# Tracing a nanobody's interface with a SnoaL-like protein

The target was a bacterial SnoaL-like domain-containing protein. Its binding site spanned helices, strands and loops, mixing hydrophobic and charged side chains.

Target sequence: MTNATVLEDLFDRWERVWHEGAFDLVESCVAPSYVRHDEMGDRTVAREDYAAELSRLRQARPDIRIIVYDHSFEGDRAWFRFTMKWTDLESSEVRTRAGLQSYRTEAGRLAETWVIMQPVGSAWSDTVAQASWTGRAPGR

Starting nanobody: EVQLVESGGGLVQPGRSLTLSCAASGFTISDYVTGWYRQAPGKQRELVAAIYKGNISYADSVKGRFTISRDNAKNSIYLQMNSLRPEDTALYYCAAMDLITFDAYWGQGTQVTVSS

The two are predicted to dock like this:
């Protein structure tokens, strides 16, 4: 099994956690300590805390989708160009936010991430998205 | 409506102390990565201190002098600034970020001026 196949299987599972609420998969997706780098600085987050926050986000934004337009896997590293899309429940307006995110993995799990986001309201202008985060057909 | 309101800035002499406060409304502050940033004229905004659950981080330039704290009952964070120096002069912002979406909210800032 190649490193690319390991990452494809990882992100197919991680997409199911995000889009389907398959939280039983979280332990196989995220390292026990998850290092995060973003606009607010650096921090280490326990896997269980991250999962709890994602669960809460899904309750607040039940139709949230992370739409990937391209990605790249190399060794234990992954890169994605994506738009977050959801409906604001109070206003009923569709919201988007464009971003770029890279990951370092360890033992087939997310270990560290760097993210840059554009402001809410932003979106990449692509007319066609990948069928899934990894480009593979879902559900095999 | 989500709001962050800073207070406690002012003019102080070097070596003195100030406490900054930030009150949050429209969200529960303990659910967010929260912290203090500062921007001096002509410089980039920089992280001063951040807190999330039991994790606290400080910029190297303020370690040992500044302390961030959170009061969940008041939905507020604080920055205790001791041993102030002229180079601490800046507009200080309170900020909060959703850990998952990276949505960030910023206050309007409170000015701290350290001068003789």
């Amino acid at each position: 099994m190649t490193n690319a196949t390991v990452l494809e299987d990882l992100f197919d599972r991680w997409e199911r956690v995000w889009h389907e609420g398959a939280f039983d998969l979280v332990e196989s997706c995220v390292a026990p300590s998850y290092v995060r780098h973003d606009e607010m600085g650096d921090r280490t987050v326990a896997r269980e805390d991250y999962a709890a926050e994602l669960s809460r986000l899904r309750q607040a934004r039940p139709d949230i989708r992370i739409i990937v337009y391209d990605h790249s896997f190399e060794g234990d590293r992954a890169w994605f160009r994506f738009t977050m899309k959801w409906t604001d429940l109070e206003s009923s307006e569709v919201r988007t936010r464009a971003g770029l995110q890279s990951y370092r993995t360890e033992a087939g799990r997310l270990a560290e991430t760097w993210v840059i986001m554009q402001p809410v309201g932003s979106a990449w202008s692509d007319t066609v998205a990948q069928a899934s985060w990894t480009g593979r057909a879902p559900g095999r | 409506e989500v709001q962050l309101v800073e207070s406690g800035g002012g003019l102080v002499q070097p070596g003195r102390s100030l406490t900054l406060s930030c009150a949050a409304s429209g969200f529960t502050i303990s659910d967010y990565v929260t912290g203090w940033y500062r921007q001096a004229p002509g410089k980039q905004r920089e992280l001063v201190a951040a807190i999330y659950k039991g994790n606290i981080s400080y910029a190297d330039s303020v370690k040992g002098r500044f302390t961030i704290s959170r009061d969940n009952a008041k939905n507020s964070i604080y920055l205790q600034m001791n041993s102030l120096r002229p180079e601490d002069t800046a507009l200080y912002y309170c900020a909060a970020m959703d850990l998952i979406t990276f949505d960030a909210y910023w206050g309007q800032g409170t000015q701290v001026t350290v001068s003789s």

Numbering runs sequentially along each chain, without an antibody scheme. Nothing was measured: all structures and outcomes were computed. Each step made replacements in the parent, the best binder so far.

## 1. D31T and N55S

With D31T and N55S, predicted binding came out stronger than for the parent. In CDR1, Asp31 had formed a salt bridge with target Arg56 but sat near the like-charged target Glu53. Neutral Thr31 gave up the bridge and rested against Glu53, plausibly relieving repulsion. In CDR2, Ser55 kept asparagine's hydrogen bond to the target's Thr44 backbone and added contact with Arg43. Both replacements were carried forward.

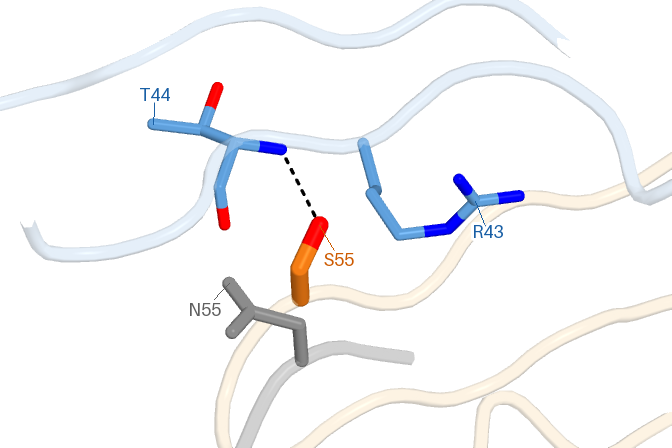
N55S beside target Arg43 and Thr44, with the old side chain gray, the new one orange and target residues blue. Throughout, dashed lines are the polar contacts of just the one model drawn; the discussion ignores those that don't recur across predictions.

## 2. T101F and D103I

Carrying T101F and D103I in CDR3, the binder was predicted to bind worse than the parent. Phe101 kept threonine's contacts and also reached target Arg61, Ile64 and Met84. Ile103 met target Trp86 but lost aspartate's salt bridges to target Arg61 and Arg97. The extra packing apparently could not repay the lost charge pairing, and the parent stayed.

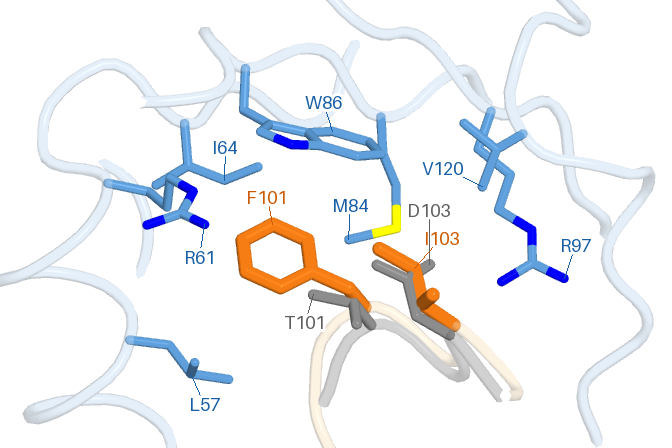
T101F and D103I among target Leu57, Arg61, Met84, Trp86 and Arg97.

## 3. I100F and F102Y

I100F and F102Y in CDR3 were expected to weaken binding and were dropped. Like isoleucine, Phe100 lay against the target's helical Trp18, Tyr50, Glu53, Leu54 and Leu57. Tyr102 gained a hydrogen bond to target Arg36 and lost contact with target Met84. These similar contacts did not readily explain the decline.

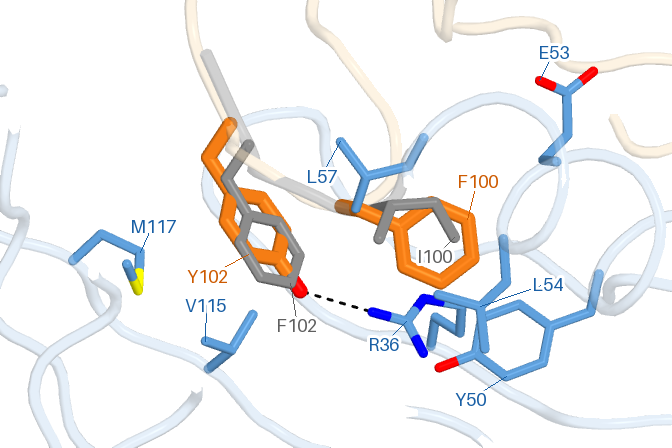
I100F and F102Y with target Arg36, Tyr50, Leu54, Val115 and Met117.

## 4. Y52R and D103Q

Introduced into the parent, Y52R and D103Q produced a large predicted loss in binding. The variant could not be placed reliably and was discarded. Tyr52 in CDR2 had leaned on target Arg43 and Val45, so arginine there may have met repulsion. Glutamine at 103 lacked the charge that had paired with target Arg61 and Arg97.

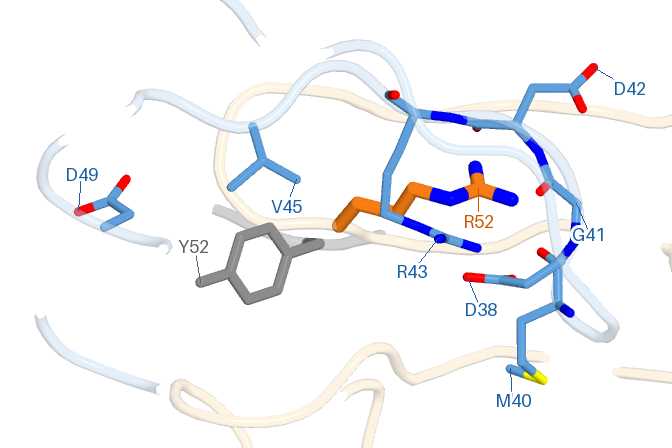
Y52R laid onto the parent's pose, near target Asp42, Arg43, Val45 and Asp49.

## 5. S57N and D103Y

The S57N and D103Y variant was predicted to bind far worse and was set aside. In CDR2, Ser57 had only grazed target Asp42; Asn57 hydrogen-bonded to that residue's backbone and touched target Gly41. Tyr103 traded the salt bridges for contact with target Val120. Losing the charge again seemed the likelier cause, though neither replacement was tested alone.

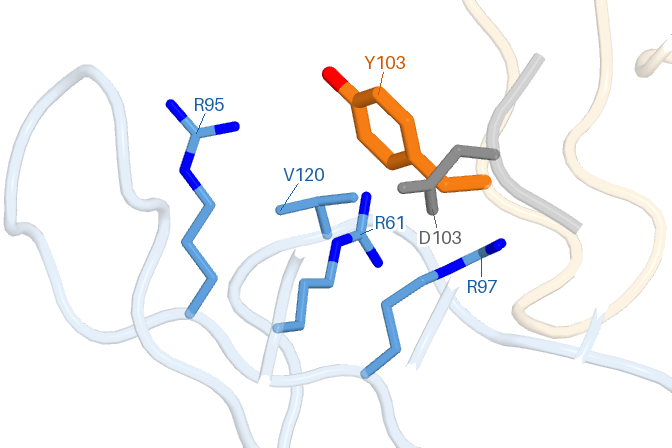
D103Y with target Arg61, Arg95, Arg97 and Val120.

## 6. G35I and F102Y

The G35I and F102Y variant was built from the parent. It was modelled as much the weaker binder, with no trustworthy bound arrangement, and was dropped. Gly35 in CDR1 had just brushed target Met40, perhaps leaving little room for branched isoleucine. Tyrosine added a hydroxyl where Phe102 had met target Asp38, Met84, Val115 and Met117.

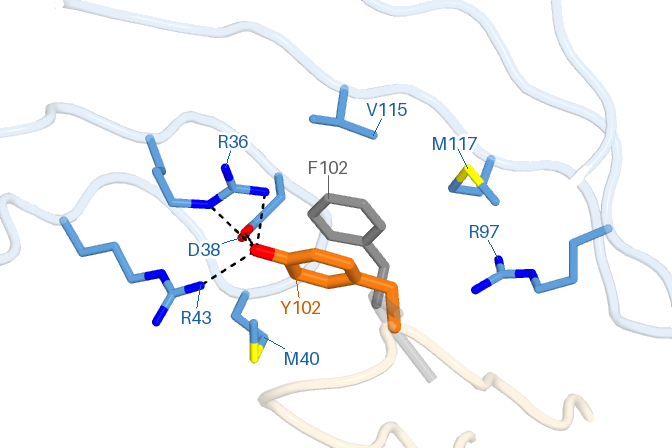
F102Y near target Arg36, Asp38, Arg97, Val115 and Met117.

## 7. L99Y and F102V

With L99Y and F102V in CDR3, computed binding came out weaker, so the parent stayed. Tyr99 kept leucine's contacts and added target Arg36 and Arg43. The smaller Val102 lost target Met84 and Val115, along with its backbone hydrogen bond to target Arg97, suggesting that it underfilled the space. Binder Ser55 also lost its bond to target Thr44.

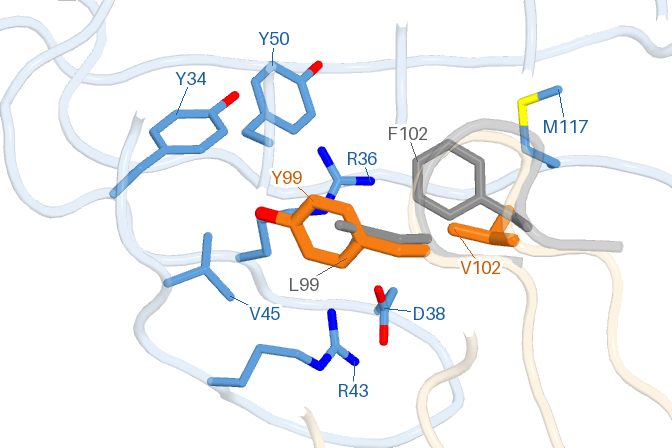
L99Y and F102V with target Arg36, Asp38, Arg43, Tyr50 and Met117.

## 8. V33Y and I100W

Carrying V33Y and I100W, the binder was predicted to bind far worse and was not kept. Val33 in CDR1 had nestled against target Met40 and Arg43, and Ile100 against the helical patch. Large aromatic rings may have crowded either spot, but no dependable complex emerged to show this.

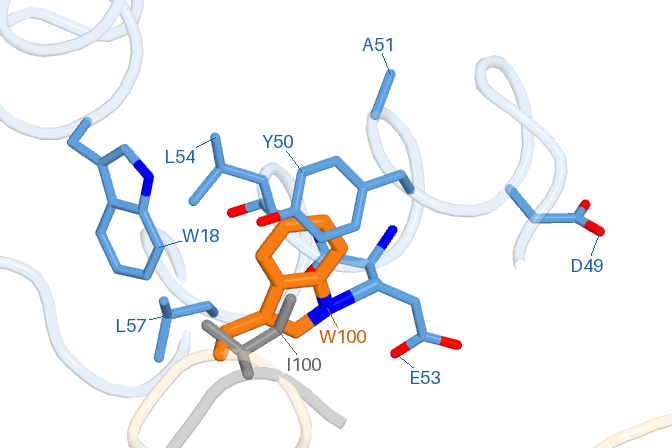
I100W among target Trp18, Tyr50, Glu53, Leu54 and Leu57.

## 9. G35M and I100R

G35M and I100R were expected to weaken binding greatly and were discarded. The binder's placement was uncertain. Methionine added bulk beside target Met40, while arginine brought charge to a largely hydrophobic patch, where shedding its surrounding water could be costly.

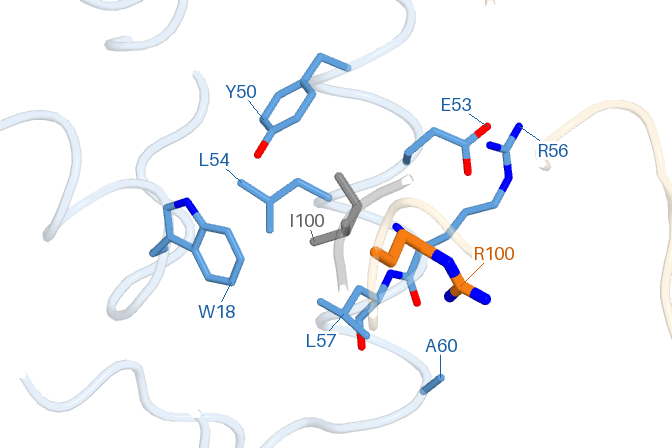
I100R laid onto the parent's pose, near target Trp18, Tyr50, Glu53, Arg56 and Leu57.

## 10. I100L and F102H

Introduced into the parent, I100L and F102H produced a predicted gain in binding. Leu100 touched the same target residues as isoleucine. His102 lost target Met84 but retained Asp38, Val115, Met117 and the backbone bond to Arg97, and added a hydrogen bond to target Glu39. A compact polar ring plausibly suited this partly acidic surface, although leucine may also have helped. Both were carried forward.

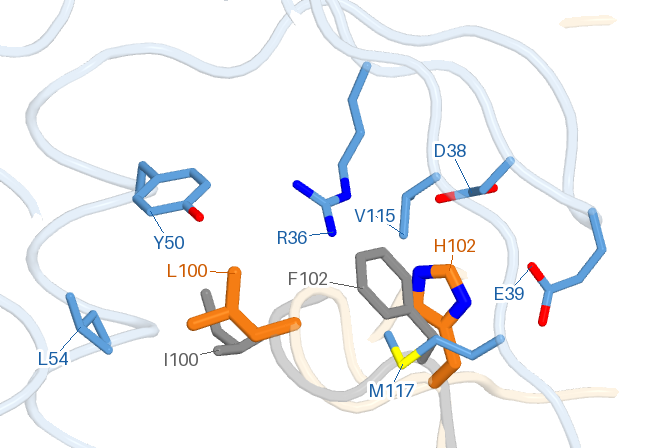
I100L and F102H with target Asp38, Glu39, Tyr50, Leu54 and Met117.

## 11. M97F and H102Y

The M97F and H102Y variant bound far worse in the prediction, leaving the parent unchanged. In CDR3, flexible Met97 had touched target Glu39 and Met40, whereas Phe97 reached only Met40. Tyr102 lost histidine's packing and hydrogen bond with Glu39. Both replacements thus withdrew from the same target residue, a possible reason for the drop.

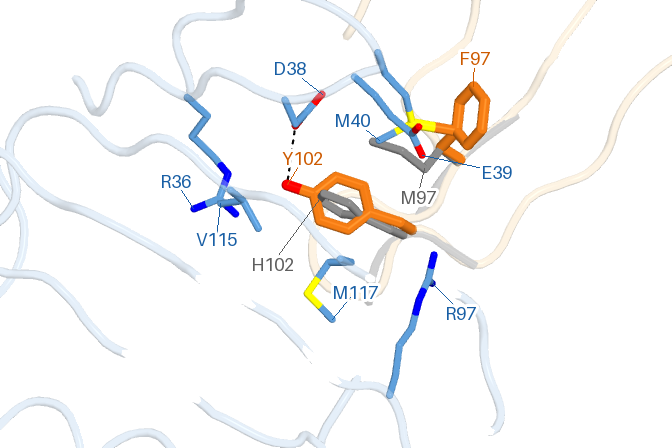
M97F and H102Y near target Asp38, Glu39, Met40, Val115 and Met117.

## 12. S57N and A104K

The S57N and A104K variant, built from the parent, was the stronger predicted binder. Asn57 again turned a glancing contact into packing on the target and a hydrogen bond to its Asp42 backbone. In CDR3, Ala104 had lacked a steady partner; long, positive Lys104 formed a salt bridge with target Glu39. Elsewhere, His102 gained a hydrogen bond to target Arg36, while binder Tyr37 and Tyr52 lost hydrogen bonds. Both replacements were kept, and the result strengthened the suspicion against D103Y in step 5.

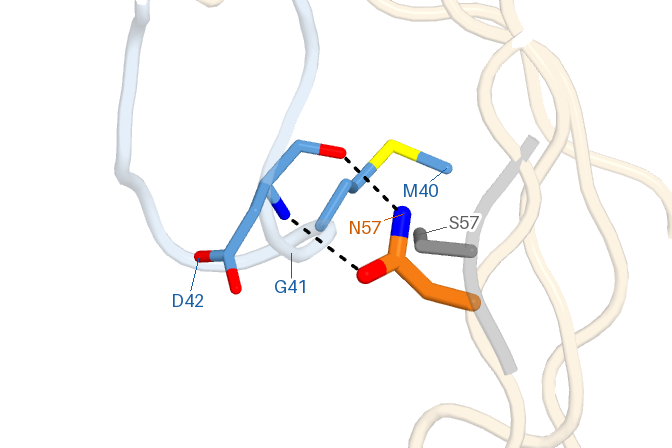
S57N beside target Met40, Gly41 and Asp42.

## 13. Y52D and T101I

With Y52D and T101I, modelled binding came out far weaker, and the parent stayed. Short Asp52 lost tyrosine's packing against target Arg43 and Val45, while Ile101 exchanged target Arg61 for Trp86. The binder shifted, and its Thr31, Val33 and Tyr37 lost contacts too. The tyrosine ring may have helped to seat it.

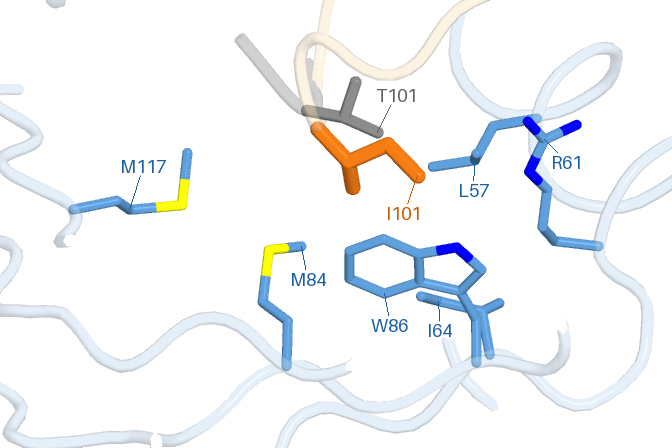
T101I among target Leu57, Arg61, Met84 and Trp86.

## 14. S55N and H102G

Carrying S55N and H102G, the binder was predicted to bind far worse and was dropped. The restored Asn55 matched serine's contacts. Gly102 kept only the backbone bond to target Arg97, losing histidine's hydrogen bonds to target Arg36, Asp38 and Glu39 and all its packing. The missing ring was the likelier cause.

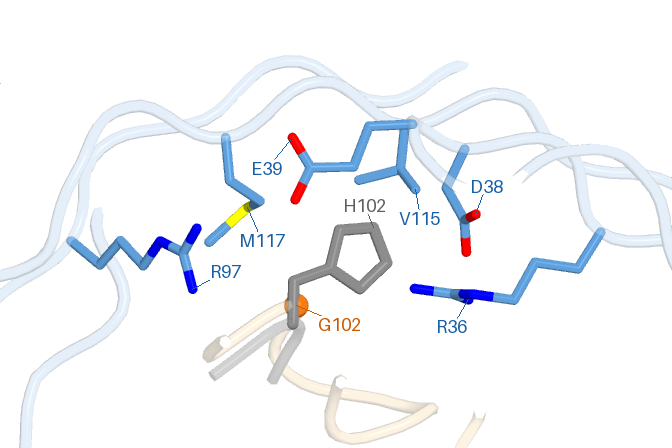
H102G with target Arg36, Asp38, Glu39, Arg97, Val115 and Met117.

## 15. K53R and M97L

K53R and M97L were expected to weaken binding sharply and were not kept. In CDR2, Lys53 had scarcely reached target Asp49, whereas Arg53 formed salt bridges with it and target Glu53. Leu97 kept methionine's contacts and added target Asp38. However, binder Thr31 and Leu99 lost contact with Glu53, and Ser55 lost its bond to target Thr44. The new pairings may have disturbed their neighbours, but the contacts did not explain so large a loss.

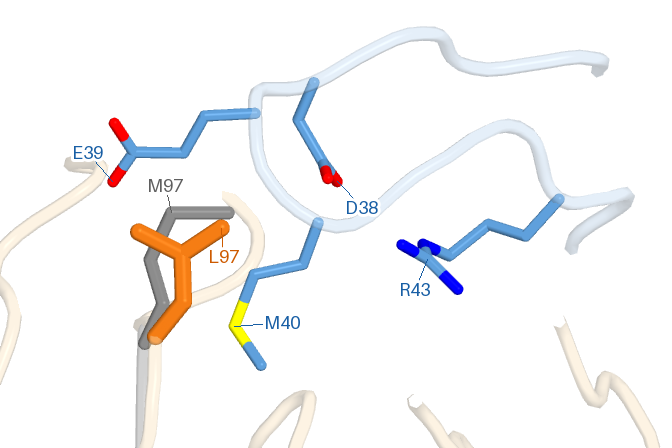
M97L near target Asp38, Glu39, Met40 and Arg43.

## What this target wants from a binder

The best design came from step 12. Carrying D31T, N55S, S57N, I100L, F102H and A104K, it had a confidently modelled interface and was predicted to bind far better than the starting nanobody.

Final sequence: EVQLVESGGGLVQPGRSLTLSCAASGFTISTYVTGWYRQAPGKQRELVAAIYKGSINYADSVKGRFTISRDNAKNSIYLQMNSLRPEDTALYYCAAMDLLTHDKYWGQGTQVTVSS

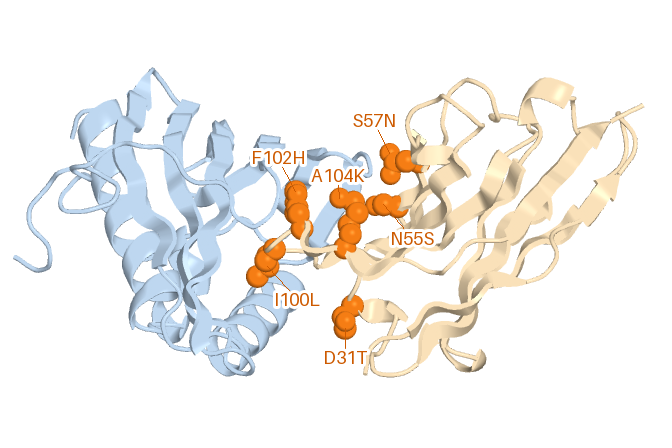
The final complex, with the target pale blue, the binder pale orange and side chains that differ from the start as orange spheres.

Because replacements came in pairs, preferences at single positions remained inferences. In CDR3, the predictions favored aliphatic Leu99 and Leu100 against the target's helices, and Thr101 and His102 bonding through their backbones to target Arg97. They favored a compact polar ring at 102 and complementary charges beside it: Asp103 for target Arg61 and Arg97, and Lys104 for target Glu39.

Elsewhere in the binder, they favored neutral Thr31 beside target Glu53, aromatic Tyr52 over target Arg43 and Val45, and small polar Ser55 and Asn57 bonding to the target's backbone. Binder Val33, Tyr37, Leu47, Ala50 and Met97 gave target Met40 a hydrophobic seat.

The predictions argued against removing the binder's charge at 103, putting charge at 52, enlarging 33 or 35, placing aromatics or arginine at 100, replacing Met97 with phenylalanine or leucine, and using tyrosine, valine or glycine at 102.